# Side-chain swaps in a nanobody against a Paenibacillus cupin protein

Target, a cupin domain-containing protein from Paenibacillus (possibly one domain of it): MNFKLMDLRNHLNELKEVEKNAYYEFLKVSSMSVGLYKLNKGELDKQKPHTEDEVYFIIEGEASFQNGDTITQISKGDVLFVEAHKDHRFFNITEDLTTLVFFSPAEHANK

Starting nanobody: QVQLVESGGGLVQAGGSLRLSCAASGRASLILQNGWFRQAPGKEREFVAAIIGINGSTYYADSVKGRFTISRDNAKNTVYLQMNSLKPEDTAVYYCAALKGVTLEPDREEFYDYWGQGTQVTVSS

Structure prediction before any mutation:
Amino acid sequence: MNFKLMDLRNHLNELKEVEKNAYYEFLKVSSMSVGLYKLNKGELDKQKPHTEDEVYFIIEGEASFQNGDTITQISKGDVLFVEAHKDHRFFNITEDLTTLVFFSPAEHANK
Amino acid sequence: QVQLVESGGGLVQAGGSLRLSCAASGRASLILQNGWFRQAPGKEREFVAAIIGINGSTYYADSVKGRFTISRDNAKNTVYLQMNSLKPEDTAVYYCAALKGVTLEPDREEFYDYWGQGTQVTVSS
């Protein structure tokens, strides 16, 4: 199964516009899930700690990133690892941010 | 924001055929995967078939392979289950399900976001 970034962007844009949802989970299996997360310039990141390990790949944008007690500057091409249960958020978003997000195991698989 | 309504159920003799329909309304354009599940009295709900809308890939439970065909009409936001060579064991309430993304574990009912109310299929001997 292959996905095209342009198609994923179109779906996420529809979700943000219609359902006010910043996150589009486009693939899930029991061992992992994958989604696209977008925050516009100046937008507040309201996410809460997750019970799963996660990886972000920064497709585009510029921001500060808080990972527990650590703050770093991030941009296109960066890879971010967040351990399960860690507080984290993007802030000071200076260019519209789009990230690819991997969860292992799948986010909310035991719903 | 998505509503699913099944239709086409009924009573049919063994060896007969039925076609179930599942019409999606609301924000249906976001649905990338559809599934059919069924539940017979006193049994757990079980997987029947699934289709991935973007590439047309189909999946079937072993018990229905060669007899049932899932298809999708994207213009009508409608999914069909063509059921041929029906057996008394196919008697169940059939549920349509939908997912905004894709799963490669289509038999995991917990991965589907939306569910219809069900339609009864009864196959007499």

Residues are numbered sequentially along each chain, without an antibody numbering scheme. All structures and outcomes here are computed, and none rests on a binding measurement.

The site spans the target's N-terminal loop (Met1, Phe3), helical residues between His11 and Glu19, and a strand from Tyr24 to Val29 that leads into Ser30. In the starting design, the binder's CDR1 meets the helical part and CDR2 covers the N-terminus. CDR3 runs along the strand, hydrogen bonding to its backbone, and binder Lys100 forms a salt bridge with target Glu19.

## Trial 1: glycine 101 to glutamine, threonine 103 to valine

With these two CDR3 swaps, the nanobody is predicted to bind far worse than the starting design, and no reliable complex emerges. Binder Gly101 lies lightly against target Tyr24, Glu25 and Phe26, where a side chain may not fit. Binder Thr103 touches target Lys28 and hydrogen bonds to its backbone, and valine lacks threonine's hydroxyl. Either swap could be responsible.

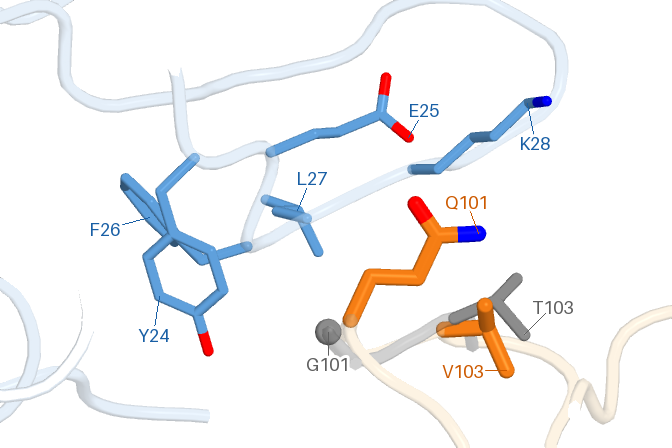
Glycine 101 to glutamine and threonine 103 to valine beside target Tyr24 to Lys28, with old side chains gray, new ones orange and target residues blue. Throughout, dashed lines are the polar contacts of just the one model drawn; the discussion ignores those that don't recur across predictions.

## Trial 2: glycine 101 to histidine, glutamate 110 to tyrosine

This pair is also predicted to bind far worse, with no dependable placement on the target. Binder Glu110 has no stable target contact to lose, so suspicion falls on the ring added at position 101, close to the target strand. Both trials that replace this glycine carry a second swap, however, so a need for glycine remains an inference.

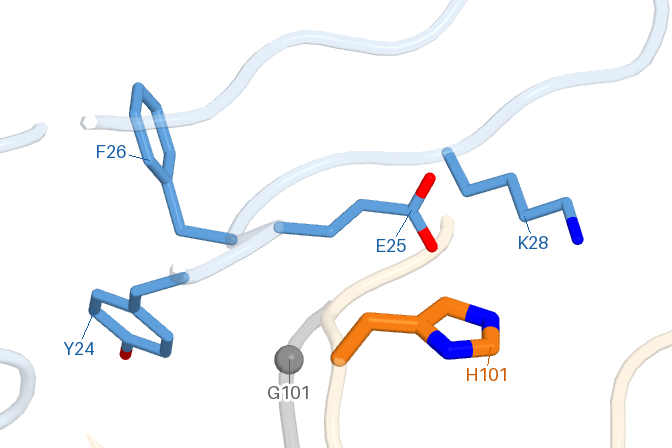
Glycine 101 to histidine, with target Tyr24, Glu25, Phe26 and Lys28.

## Trial 3: glutamate 105 to glutamine

Predicted binding is far worse after this single CDR3 swap. Binder Glu105 rests against target Val29 and Ser30 and hydrogen bonds to both the backbone and the side chain of Ser30. Glutamine yields no trustworthy binding geometry. It has nearly the same shape, which suggests that the charged carboxylate, with two oxygens to accept hydrogen bonds, is what counts.

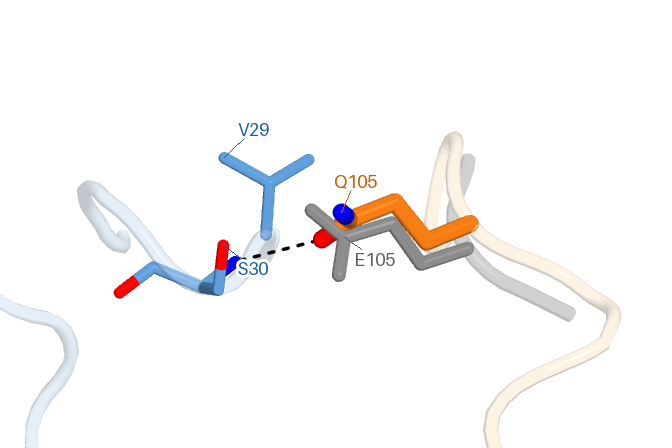
Glutamate 105 to glutamine, with target Val29 and Ser30.

## Trial 4: leucine 32 to valine, asparagine 55 to aspartate

The doubly swapped design is predicted to bind better and becomes the running best. In CDR1, Val32 grazes target His11 and Tyr24 as leucine does. In CDR2, Asp55 keeps asparagine's contact with target Met1. These unchanged contacts do not explain the gain, and neither swap can be credited alone.

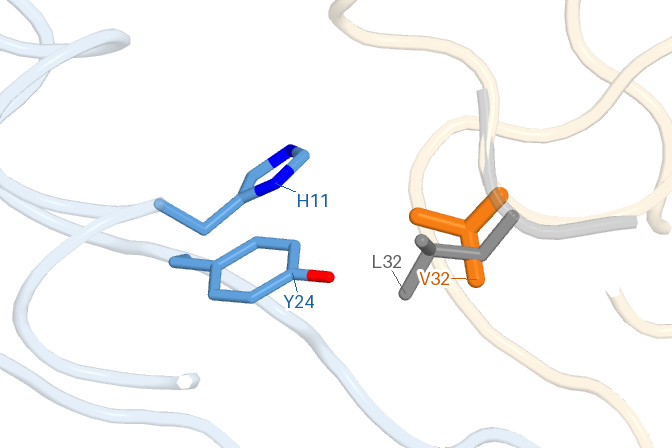
Leucine 32 to valine, with target His11 and Tyr24.

## Trial 5: phenylalanine 111 to tyrosine

Predicted binding stays about the same, and the swap is not kept. In the running best, CDR3 residue Phe111 lies against target Lys28, Val29 and Ser30. Tyrosine preserves the first two contacts and hydrogen bonds to the Ser30 backbone. The new bond may only repay the cost of drawing a hydroxyl out of water.

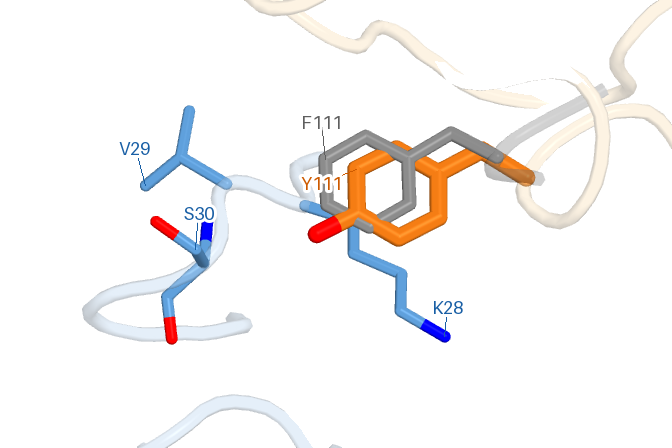
Phenylalanine 111 to tyrosine, with target Lys28, Val29 and Ser30.

## Trial 6: phenylalanine 111 to glutamate

Glutamate here is predicted to bind far worse, and the model cannot settle on a complex. Although target Lys28 is nearby, a negative charge does not appear to replace the binder's ring. That flat surface probably suits the nonpolar stem of the lysine and the neighboring Val29.

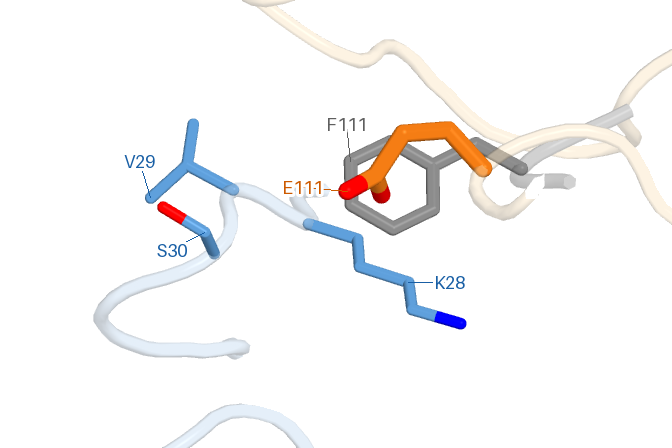
Phenylalanine 111 to glutamate, with target Lys28, Val29 and Ser30.

## Trial 7: valine 32 to serine, aspartate 55 to glutamate

Together these swaps are predicted to bind far worse than the running best. Binder Ser32 retains valine's slight contact with target His11 and Tyr24, but Glu55 only skims target Met1, which aspartate contacts fully. Binder Ile54 also loses its contact with target Phe3. The longer acid may unsettle CDR2, or the small polar serine may remove support within the binder; the trial cannot separate the two.

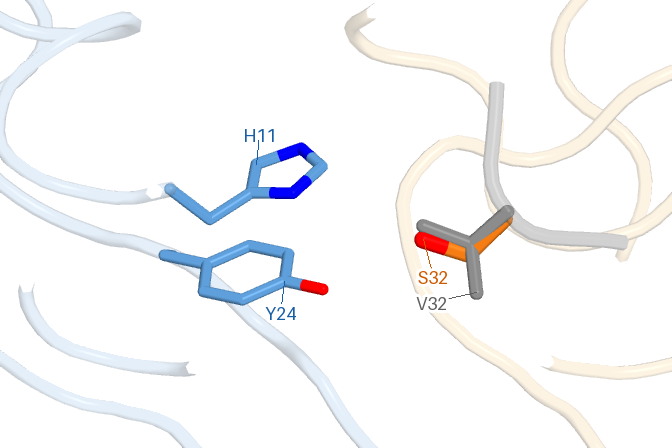
Valine 32 to serine, with target His11 and Tyr24.

## Trial 8: arginine 108 to tyrosine

This CDR3 swap leaves predicted binding essentially level, so arginine stays. Both side chains only brush target Ser30, consistent with a peripheral position that accepts either a charge or a ring. Binder Leu30 gains a contact with target His11, without evident benefit.

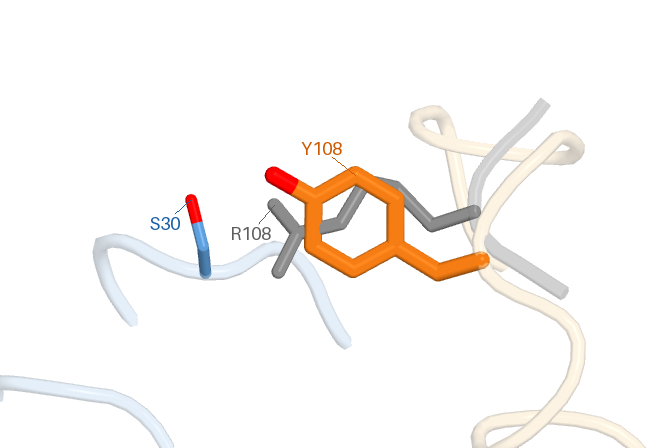
Arginine 108 to tyrosine, with target Ser30.

## Trial 9: phenylalanine 111 to isoleucine

The isoleucine variant is predicted to bind far worse. No credible complex remains in place of the ring's contacts with target Lys28, Val29 and Ser30. Hydrophobicity alone therefore seems insufficient, perhaps because a shorter side chain that branches near the backbone cannot cover the same surface.

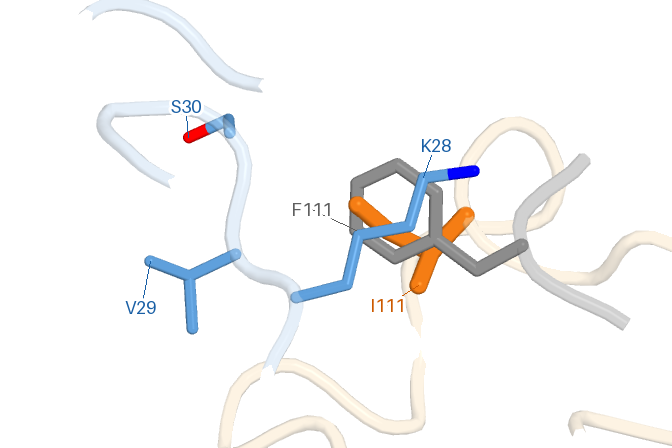
Phenylalanine 111 to isoleucine, with target Lys28, Val29 and Ser30.

## Trial 10: valine 102 to phenylalanine

A ring at this CDR3 position is predicted to make binding far worse, leaving the nanobody's placement uncertain. Binder Val102 touches target Phe3, while its backbone hydrogen bonds to the backbones of target Phe26 and Lys28. Such pairing fixes where the side chain points, and phenylalanine is probably too large for that space.

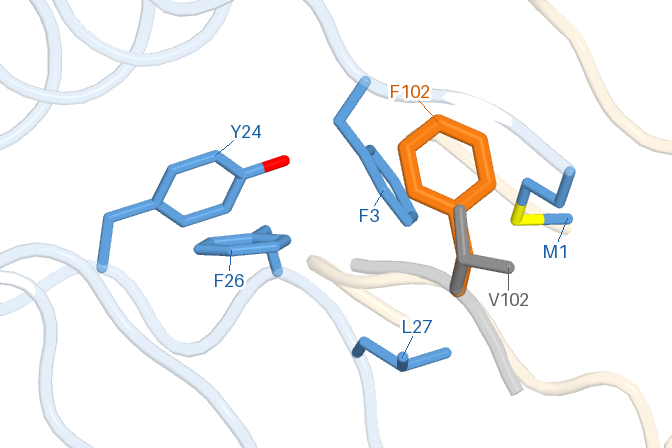
Valine 102 to phenylalanine, with target Met1, Phe3, Tyr24, Phe26 and Leu27.

## Trial 11: valine 102 to isoleucine

With just one added carbon, the design is predicted to bind worse and is set aside. Binder Ile102 keeps the backbone bonds and the contact with target Phe3, and also reaches target Met1. Binder Ile54, however, loses its hold on Phe3. The two isoleucines may compete for room, which would fit the greater penalty for phenylalanine.

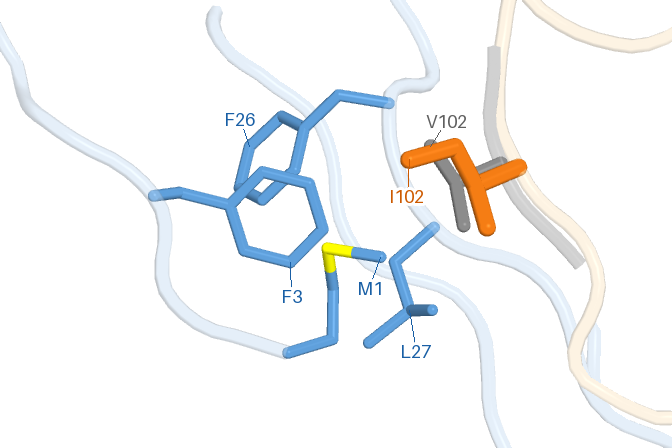
Valine 102 to isoleucine, with target Met1, Phe3, Phe26 and Leu27.

## Trial 12: tyrosine 114 to asparagine

The asparagine variant is predicted to bind better and takes over as the running best, alongside Val32 and Asp55. Binder Tyr114, at the end of CDR3, makes only glancing contact with target Glu19, and asparagine makes no lasting target contact. The contacts do not account for the improvement, which may arise within the binder.

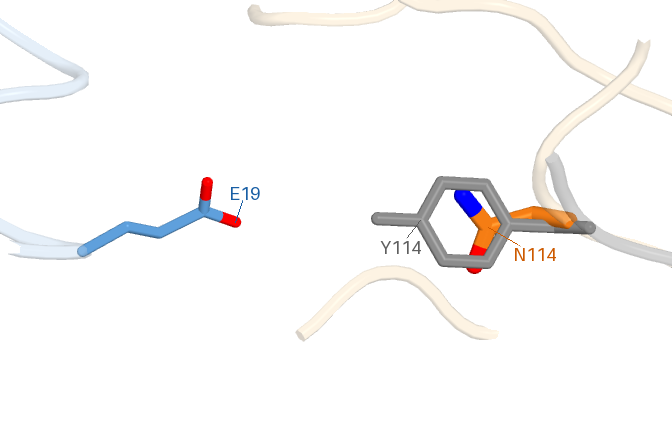
Tyrosine 114 to asparagine, with target Glu19.

## Trial 13: glutamate 105 to tryptophan

Tryptophan is predicted to bind far worse, and no convincing complex forms. Its bulky ring cannot accept the hydrogen bonds that binder Glu105 makes with target Ser30. Since both a close mimic and a large aromatic fare so poorly, the carboxylate is the likely requirement.

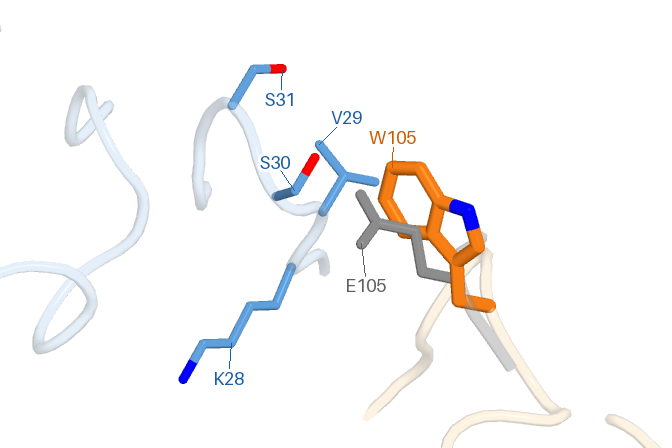
Glutamate 105 to tryptophan, with target Lys28, Val29, Ser30 and Ser31.

## Trial 14: arginine 27 to serine

This CDR1 swap is predicted to bind better and joins the running best. Binder Arg27 leans on target Val18, whereas serine contacts target Glu19 and hydrogen bonds to it. Binder Leu30 now reaches Glu19 too, and binder Phe111 recovers a contact with target Ser30 seen in earlier models. The short side chain may let CDR1 settle closer to the helix, with its hydroxyl serving the acid better than the long, flexible arginine.

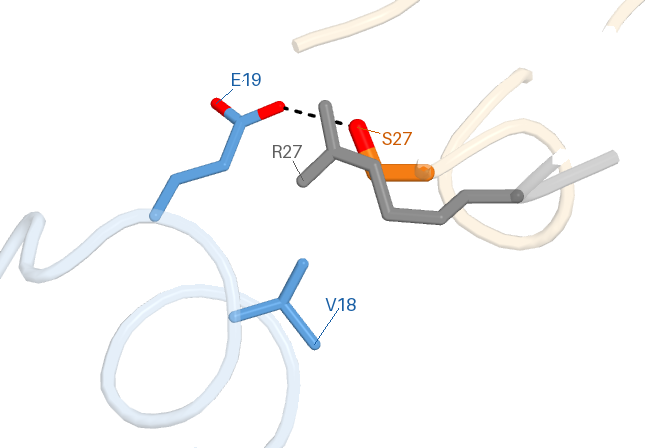
Arginine 27 to serine, with target Val18 and Glu19.

## Trial 15: leucine 104 to tryptophan

The larger CDR3 residue is predicted to bind worse, so leucine is retained. Binder Leu104 sits loosely beside target Leu27, Lys28 and Val29, while tryptophan presses against Leu27 and Val29. Closer contact does not explain a loss, though the ring may strain the loop between binder Val102 and Glu105.

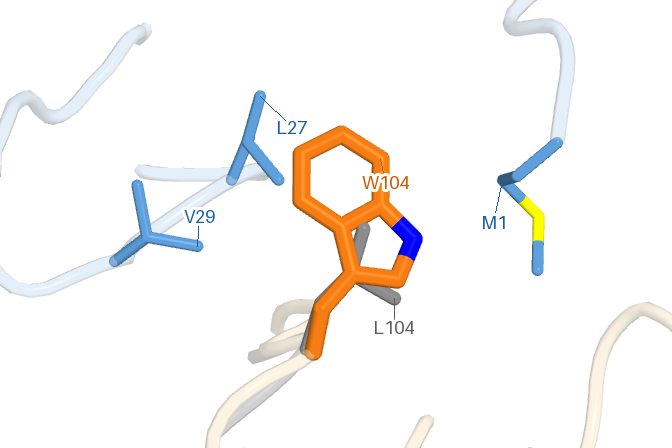
Leucine 104 to tryptophan, with target Met1, Leu27 and Val29.

## Trial 16: phenylalanine 111 to leucine

The design with leucine is predicted to bind worse than the running best. Binder Leu111 holds on to target Lys28 but gives up Val29 and Ser30. Leucine branches at the same carbon as phenylalanine, which may be why it costs less than isoleucine, yet it appears too small to span the patch.

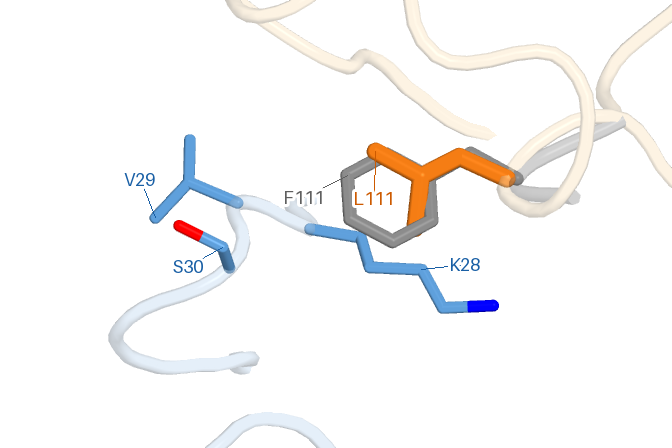
Phenylalanine 111 to leucine, with target Lys28, Val29 and Ser30.

## The best design overall

The best design comes from trial 14 and carries arginine 27 to serine, leucine 32 to valine, asparagine 55 to aspartate and tyrosine 114 to asparagine. It is predicted to bind far better than the start, with moderate confidence in the modelled interface.

Final sequence: QVQLVESGGGLVQAGGSLRLSCAASGSASLIVQNGWFRQAPGKEREFVAAIIGIDGSTYYADSVKGRFTISRDNAKNTVYLQMNSLKPEDTAVYYCAALKGVTLEPDREEFYDNWGQGTQVTVSS

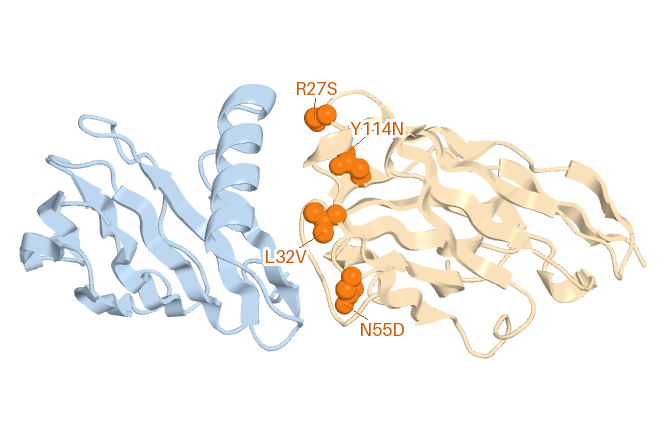
The whole final complex, with the target pale blue, the binder pale orange and the side chains that differ from the start as orange spheres.

## What this target wants from a binder

The predictions favor a CDR3 that pairs closely with the target strand. That means a compact valine at binder position 102, a carboxylate at 105 for target Ser30, and an aromatic ring at 111 across target Lys28 to Ser30. Binder Gly101 and Thr103 are best retained, although neither is tested alone.

Along the helix, the predictions favor a small hydrogen-bond donor at binder position 27 for target Glu19. Binder Lys100 forms its salt bridge with the same acid, Ser29 bonds to target Glu14, and Leu30 supplies nonpolar contact. Binder Ile52 and Ile54 cover target Met1 and Phe3, respectively. These five binder residues are never varied, so their roles rest on modelled contacts. Val32 and Asp55 are favored as a pair, and Asn114 for reasons that remain unclear.

The predictions argue against extra bulk at binder positions 102 and 104, loss of the acid at 105, aliphatic or acidic residues at 111, and serine 32 combined with glutamate 55. Changes that pull binder Ile54 off target Phe3 also warrant caution, even when they add a contact elsewhere.